The target is the ribonuclease P protein component from Gammaproteobacteria.

Target sequence: MTEANTETPSSHRFRHPSRIPDKASFGRVFKQANRSRDKMFTILYRDNRSNKARLGLAVSKKNCRKATGRNRLKRIIRESFRDEQGHLSGIDIVVLNQPAATNANNKALFLSLKKHWQHCSDQTPKTAG

Starting minibinder: MSEEEKVEIIKALIRKMKKEGASAEEIRKAVVEKMMELTKGYSPKEAEKIAYAVMFQAMVDEGMTSDEFIDGMKKAIEEFEKSLQ

Computed backbone of the complex, before any changes:
């Protein structure tokens, strides 16, 4: 049992996942990032100077042509991140879709993302700022 | 010139050079040169912020999510930063 669970409200009613605030910040994460990759997603991640997990969505229209498909991917990514953000403290994460994600079923997408979050957490020192 | 216009310029340059068969190195060098041109008159700190935003957005818009393209764009950003020193 960790102190973070008892002090961090788990209420999703009044909180949004932390978001990377602008395009320049996305680029800085991209430039300095480590990568975790599979056929559905490329995850760029970098420790940040805070104790919060921050998510950026870089869902490419060329890799997923229909707006409904892009919205579906964004929704699944946000949901998966929200479930795991307590374990991603101090990490900026940018998710890029690959073409294969467009037609992957929900189970495959969630499994892929969960594996990526674990990789990001495992590869990022918890005390580094 | 707006950041959106700069993004379109970089995207068009990349597309044109890829159609012409340019190597990844040739494309990277051209992108850096164009970014230096597009950021003239800005302080080095502002130019860096603009370059991050523009190059990243162009990469995303062009679907450049393979290892080759990601590595190439990371190198372009690094080369641009060195040009500001």
């Amino acid at each position: 049992m960790t102190e973070a669970n008892t002090e961090t409200p788990s209420s999703h009613r009044f909180r949004h996942p932390s978001r990377i605030p602008d395009k320049a910040s996305f680029g800085r994460v991209f430039k300095q990032a480590n990568r975790s990759r599979d056929k559905m997603f490329t995850i760029l991640y970098r420790d940040n100077r805070s104790n919060k997990a921050r998510l950026g969505l870089a869902v490419s229209k060329k890799n997923c042509r229909k707006a409904t498909g892009r919205n579906r991917l964004k929704r699944i990514i946000r949901e998966s991140f929200r479930d795991e953000q307590g374990h991603l403290s101090g990490i900026d994460i940018v998710v890029l879709n690959q073409p294969a994600a467009t037609n992957a079923n929900n189970k495959a997408l969630f499994l892929s993302l969960k594996k990526h979050w674990q990789h990001c957490s495992d590869q990022t020192p918890k005390t580094a700022g | 010139m707006s950041e959106e216009e700069k993004v379109e310029i970089i995207k068009a340059l990349i597309r044109k050079m890829k159609k012409e068969g340019a190597s990844a190195e040739e494309i990277r060098k051209a992108v850096v040169e164009k970014m230096m041109e597009l950021t003239k008159g800005y302080s080095p700190k502002e130019a860096e912020k603009i370059a991050y935003a523009v190059m990243f957005q162009a990469m995303v818009d062009e679907g450049m999510t393979s290892d080759e393209f990601i590595d190439g764009m990371k190198k372009a950003i690094e080369e641009f930063e060195k040009s500001l020193q």

All structures and binding outcomes here come from prediction, and none has been measured.

The first variant carries D71→V in helix 4 of the binder, where the aspartate forms a salt bridge with target R35. It scores below the starting design, which remains the template for further substitutions. No reliable placement on the target emerges. Valine cannot pair with arginine, so the lost charge is the likely cost.

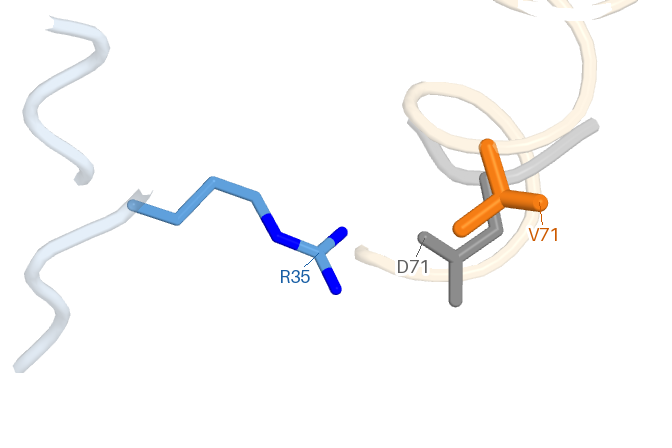
D71→V beside target R35, with the old side chain in gray, the new one in orange and the target in blue. Here and below, any dashes link polar atoms that lie close in one sampled model; some don't hold up in repeat predictions, and the text doesn't count them.

D71→L replaces the same partner of target R35 with a larger hydrophobic residue. This variant scores far below the template, and its docking is also uncertain. Extra nonpolar surface apparently cannot stand in for the carboxylate.

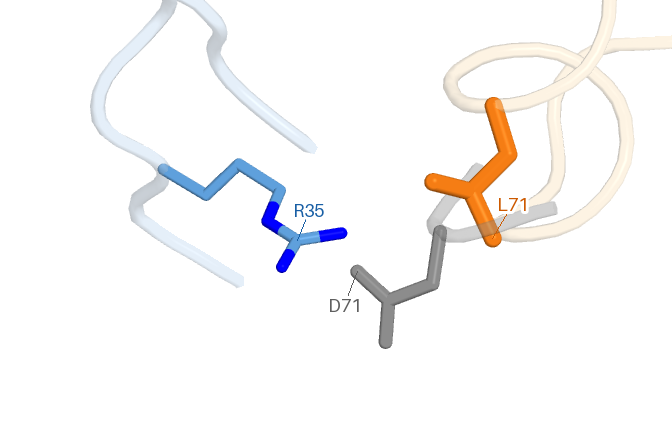
D71→L, shown with target R35.

Binder D67, a turn earlier in helix 4, forms salt bridges with target R35 and R37, lies against R37 and has a backbone hydrogen bond with R35. With D67→A, the design scores far below the template. The predicted complex is too uncertain to read, but a methyl group probably leaves these arginines short of an acidic partner.

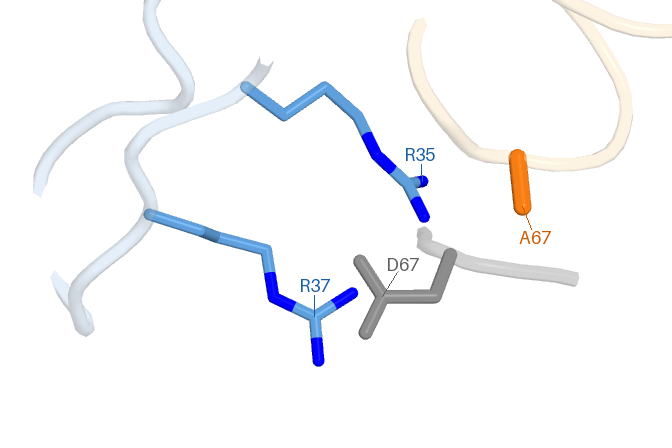
D67→A, shown with target R35 and R37.

K74→Y changes a helix 4 lysine that rests against target F30 and K31, hydrogen-bonds to the A33 backbone and sits near the like charge of R35. The variant scores far below the template and finds no well-defined binding mode. Any relief from repulsion seems outweighed, perhaps because a rigid ring cannot reproduce lysine's flexible reach.

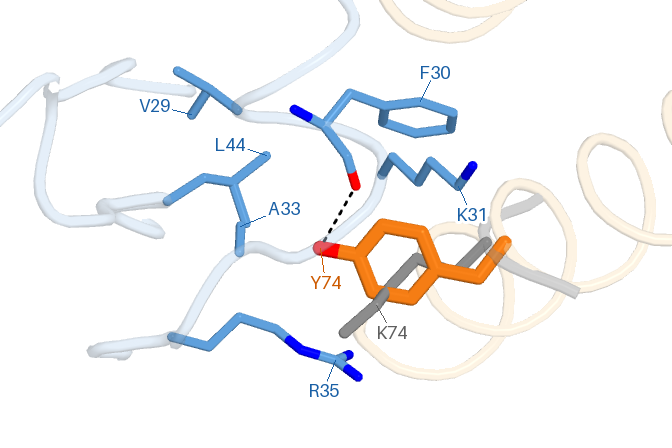
K74→Y among target residues including F30, K31, A33 and R35.

In helix 3, D61→W replaces an aspartate that only grazes target S60 and K62. The result scores far below the template, with no dependable arrangement of the chains. The sparse original contacts do not explain this, though added bulk or lost negative charge near target lysines could matter.

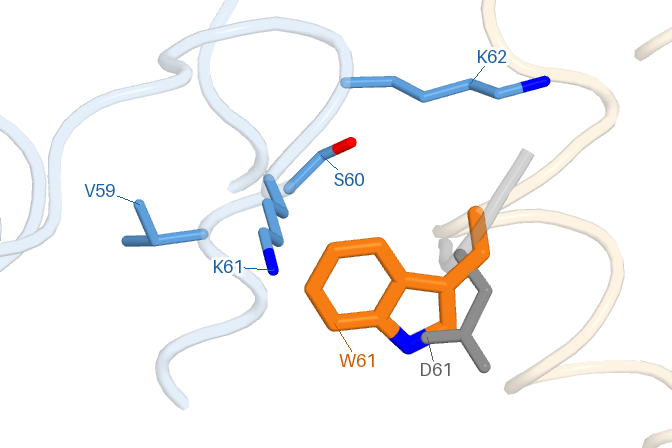
D61→W laid onto the template's pose, beside target V59, S60, K61 and K62.

Binder F56, also in helix 3, nestles against target F26, G27, F30, A58 and V94. F56→N scores far below the template. The binder's position becomes uncertain, plausibly because a small polar amide is a poor match for this nonpolar patch.

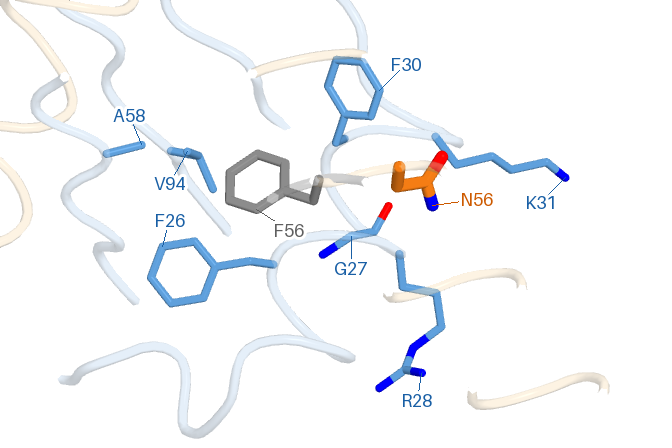
F56→N overlaid on the template's pose, with target residues including F26, G27, F30, A58 and V94.

T65→L alters the loop between binder helices 3 and 4, where threonine hydrogen-bonds to target N63 and Q98 and touches L96. It scores far below the template and cannot be docked with confidence. Leucine could offer nonpolar contact, but it lacks the hydroxyl and may be too large for the site.

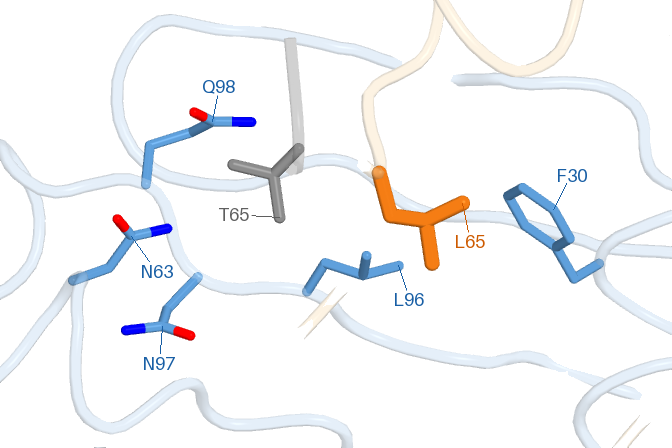
T65→L superimposed on the template's pose, near target F30, N63, L96, N97 and Q98.

V60→L lengthens a helix 3 residue that sits against target A58 and S60 and shares a backbone hydrogen bond with S60. This variant scores below the template. Leucine keeps the packing but loses the hydrogen bond. Elsewhere, binder I70 and I77 gain contact with target L44 and G27 respectively, while binder Y52 and M59 lose theirs with target K31 and F30. The longer side chain may shift how the helices sit.

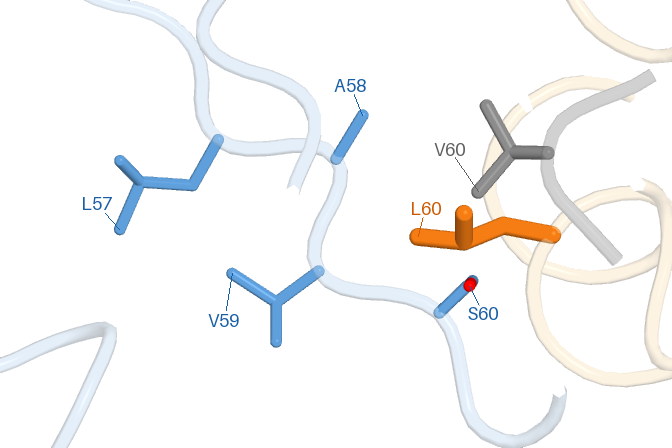
V60→L beside target L57, A58, V59 and S60.

F56→A removes the binder ring that covers the target patch around F26, F30 and V94. The design scores below the template, and no trustworthy complex results. Together with the asparagine variant, this suggests that the patch needs a large hydrophobic side chain.

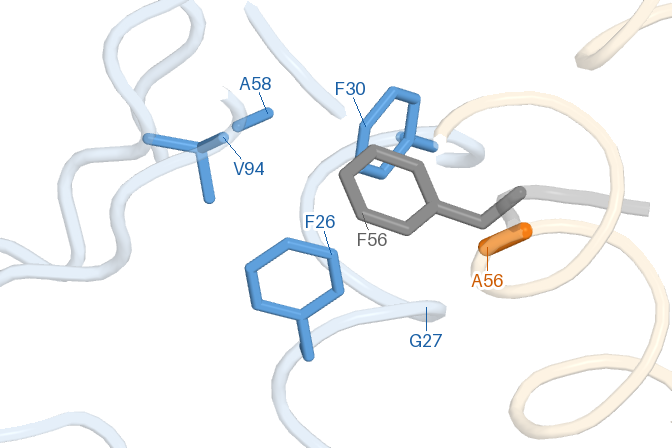
F56→A, shown with target F26, G27, F30, A58 and V94.

D67→Y puts an aromatic residue in place of the aspartate paired with target R35 and R37. It scores below the template, leaving the binding geometry unresolved. Tyrosine can stack on arginine, but as with alanine, the missing charge is the probable weakness.

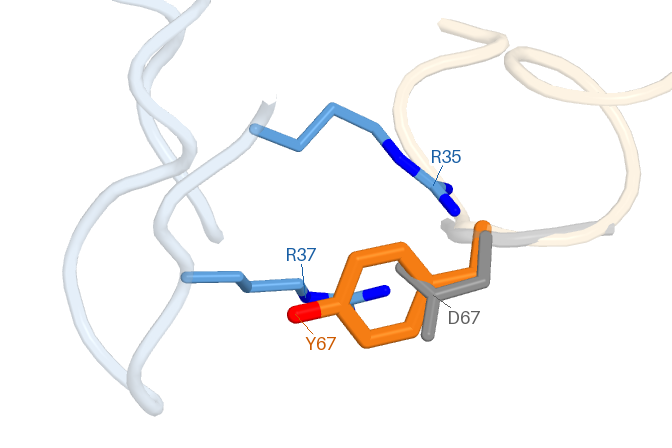
D67→Y next to target R35 and R37.

A24→L lies in binder helix 2, where the alanine has no consistent contact with the target. The variant scores above the template and takes its place. Leucine makes no lasting target contact either, so the interface does not explain the gain. Better packing within the binder is one possibility.

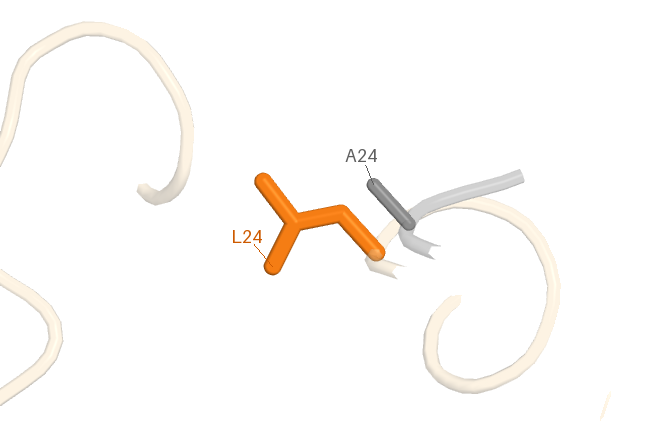
A24→L in the binder, with no target residue near enough to draw.

On the template now carrying L24, I77→M changes a helix 4 residue that leans on target F30 and K31. This design scores above the template, so M77 is carried forward too. Methionine touches the same residues, while target K31 loses a hydrogen bond from binder Y52 and packing from binder E81. An unbranched, flexible side chain may fit the surface or the helix better, although the contacts show no clear cause.

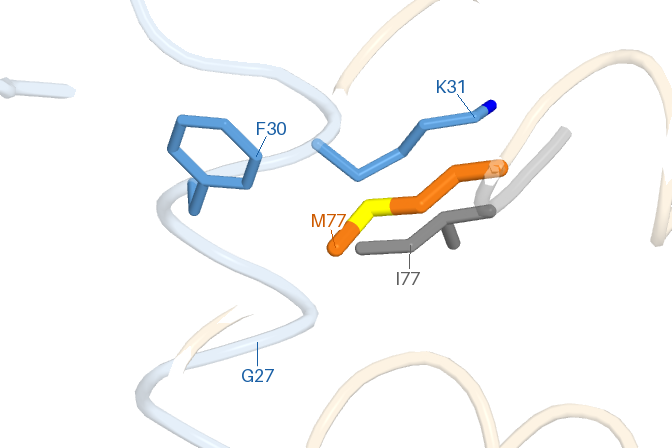
I77→M beside target G27, F30 and K31.

Binder M59 in helix 3 lies against target F30. With M59→Y, the variant scores far below the template. Tyrosine holds no persistent target contact, which suggests that its stiff, polar-tipped ring cannot settle where methionine does.

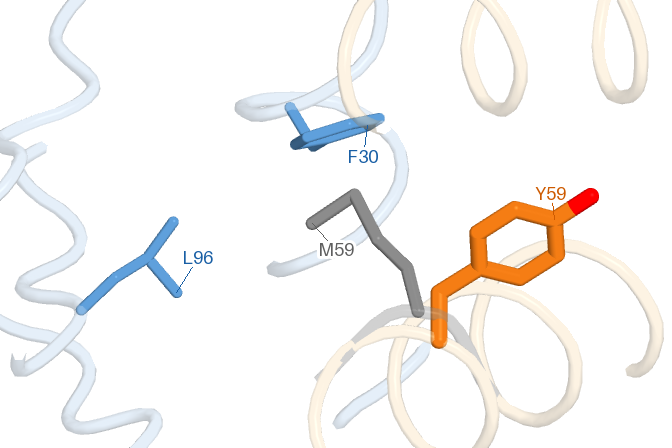
M59→Y, shown with target F30 and L96.

I70→V trims one carbon from a helix 4 residue touching target F30 and R35. The trimmed design scores far below the template. Valine retains those partners, so the contacts leave the large drop unexplained, though looser packing is conceivable.

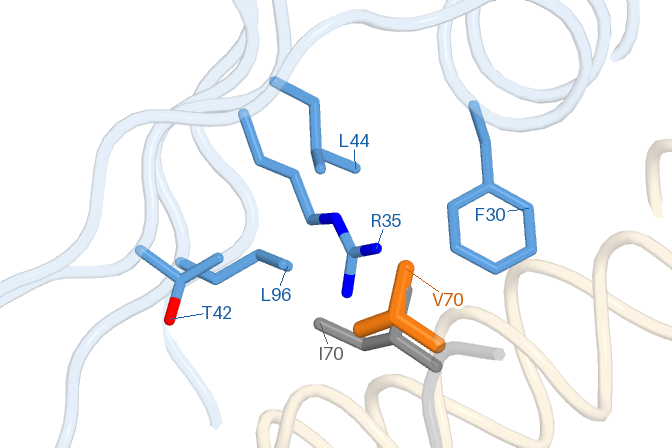
I70→V among target F30, R35, T42, L44 and L96.

Y52→G strips the side chain from a helix 3 position that covers target G27 and K31. It scores below the template. Glycine only brushes G27, while target K31 gains a salt bridge with binder E48 and packing from binder E81. These apparently fail to make up for the missing ring, and glycine may also weaken the helix.

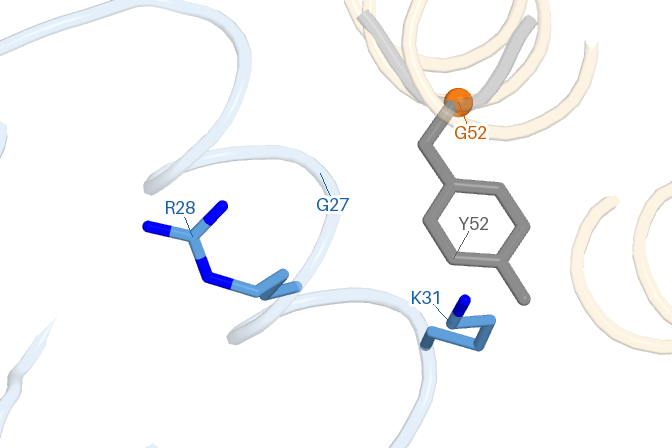
Y52→G near target G27, R28 and K31.

T65→S shortens the binder's loop threonine, which in this template has backbone hydrogen bonds with target R37 and Q98, further hydrogen bonds to N63 and Q98, and contact with L96. The variant scores far below the template. Serine keeps only hydrogen bonding to Q98, binder F56 loses target L96, and binder V60 loses its backbone bond to target S60. Alongside the leucine result, this implies that threonine's hydroxyl and methyl together seat the loop.

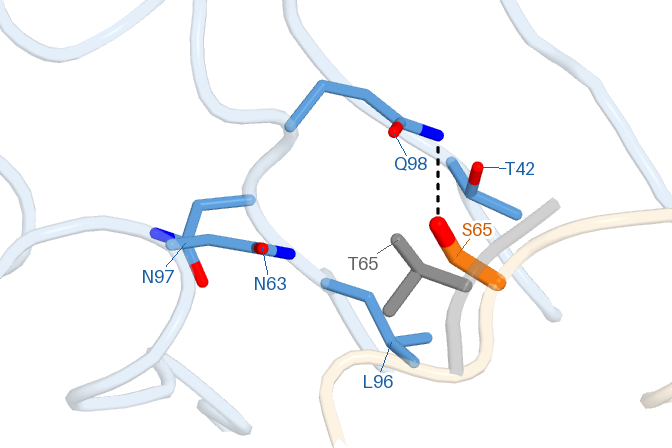
T65→S, shown with target T42, N63, L96, N97 and Q98.

S66→N changes the neighboring loop residue, which makes only glancing contact with target R37. Scoring above the template, this variant replaces it. Asparagine merely skims target Q98. Elsewhere, binder E48 gains a salt bridge with target K31, and binder Y52 and F56 gain contact with target F30 and V94 respectively. Binder I70 and M73 lose target F30, and binder K74 loses its bond to the target A33 backbone. The benefit may be indirect, through a change in loop shape that favors helix 3 packing.

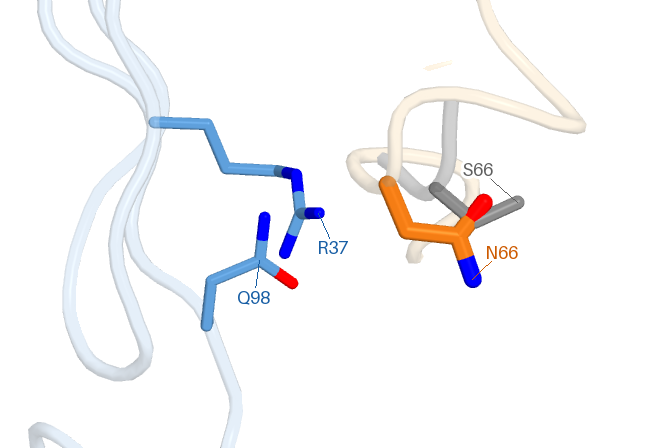
S66→N with target R37 and Q98.

The best design combines A24→L, I77→M and S66→N. It scores far above the starting design, and its interface is predicted with confidence.

Final minibinder: MSEEEKVEIIKALIRKMKKEGASLEEIRKAVVEKMMELTKGYSPKEAEKIAYAVMFQAMVDEGMTNDEFIDGMKKAMEEFEKSLQ

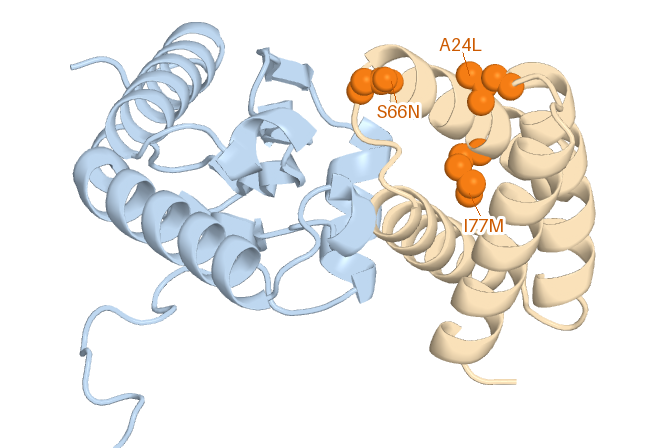
The whole final complex, with the target in pale blue, the binder in pale orange and side chains that differ from the start as orange spheres.

For this target, the predictions favor a hydrophobic center bordered by acidic residues. The center calls for a large nonpolar side chain at binder position 56, where phenylalanine meets target F26, F30, L44, A58 and V94. Around it, the preferred binder residues are Y52 and M59 against target F30, compact V60 against target A58 and S60, and I70 against target R35. Binder D67 and D71 supply negative charge for target R35, with D67 also pairing with R37. Binder E48 and E81 pair with target K31, and E62 with target K62, although no variant tests these glutamates.

In the binder loop, threonine is favored at 65 for hydrogen bonding around target N63 and Q98 while touching L96. The predicted gains come from outside these anchors, with leucine at 24, asparagine at 66 and methionine at 77. The predictions argue against neutralizing binder D67 or D71, shrinking Y52, F56, T65 or I70, placing leucine at 60 or 65, and introducing bulky aromatics at 59, 61 or 74.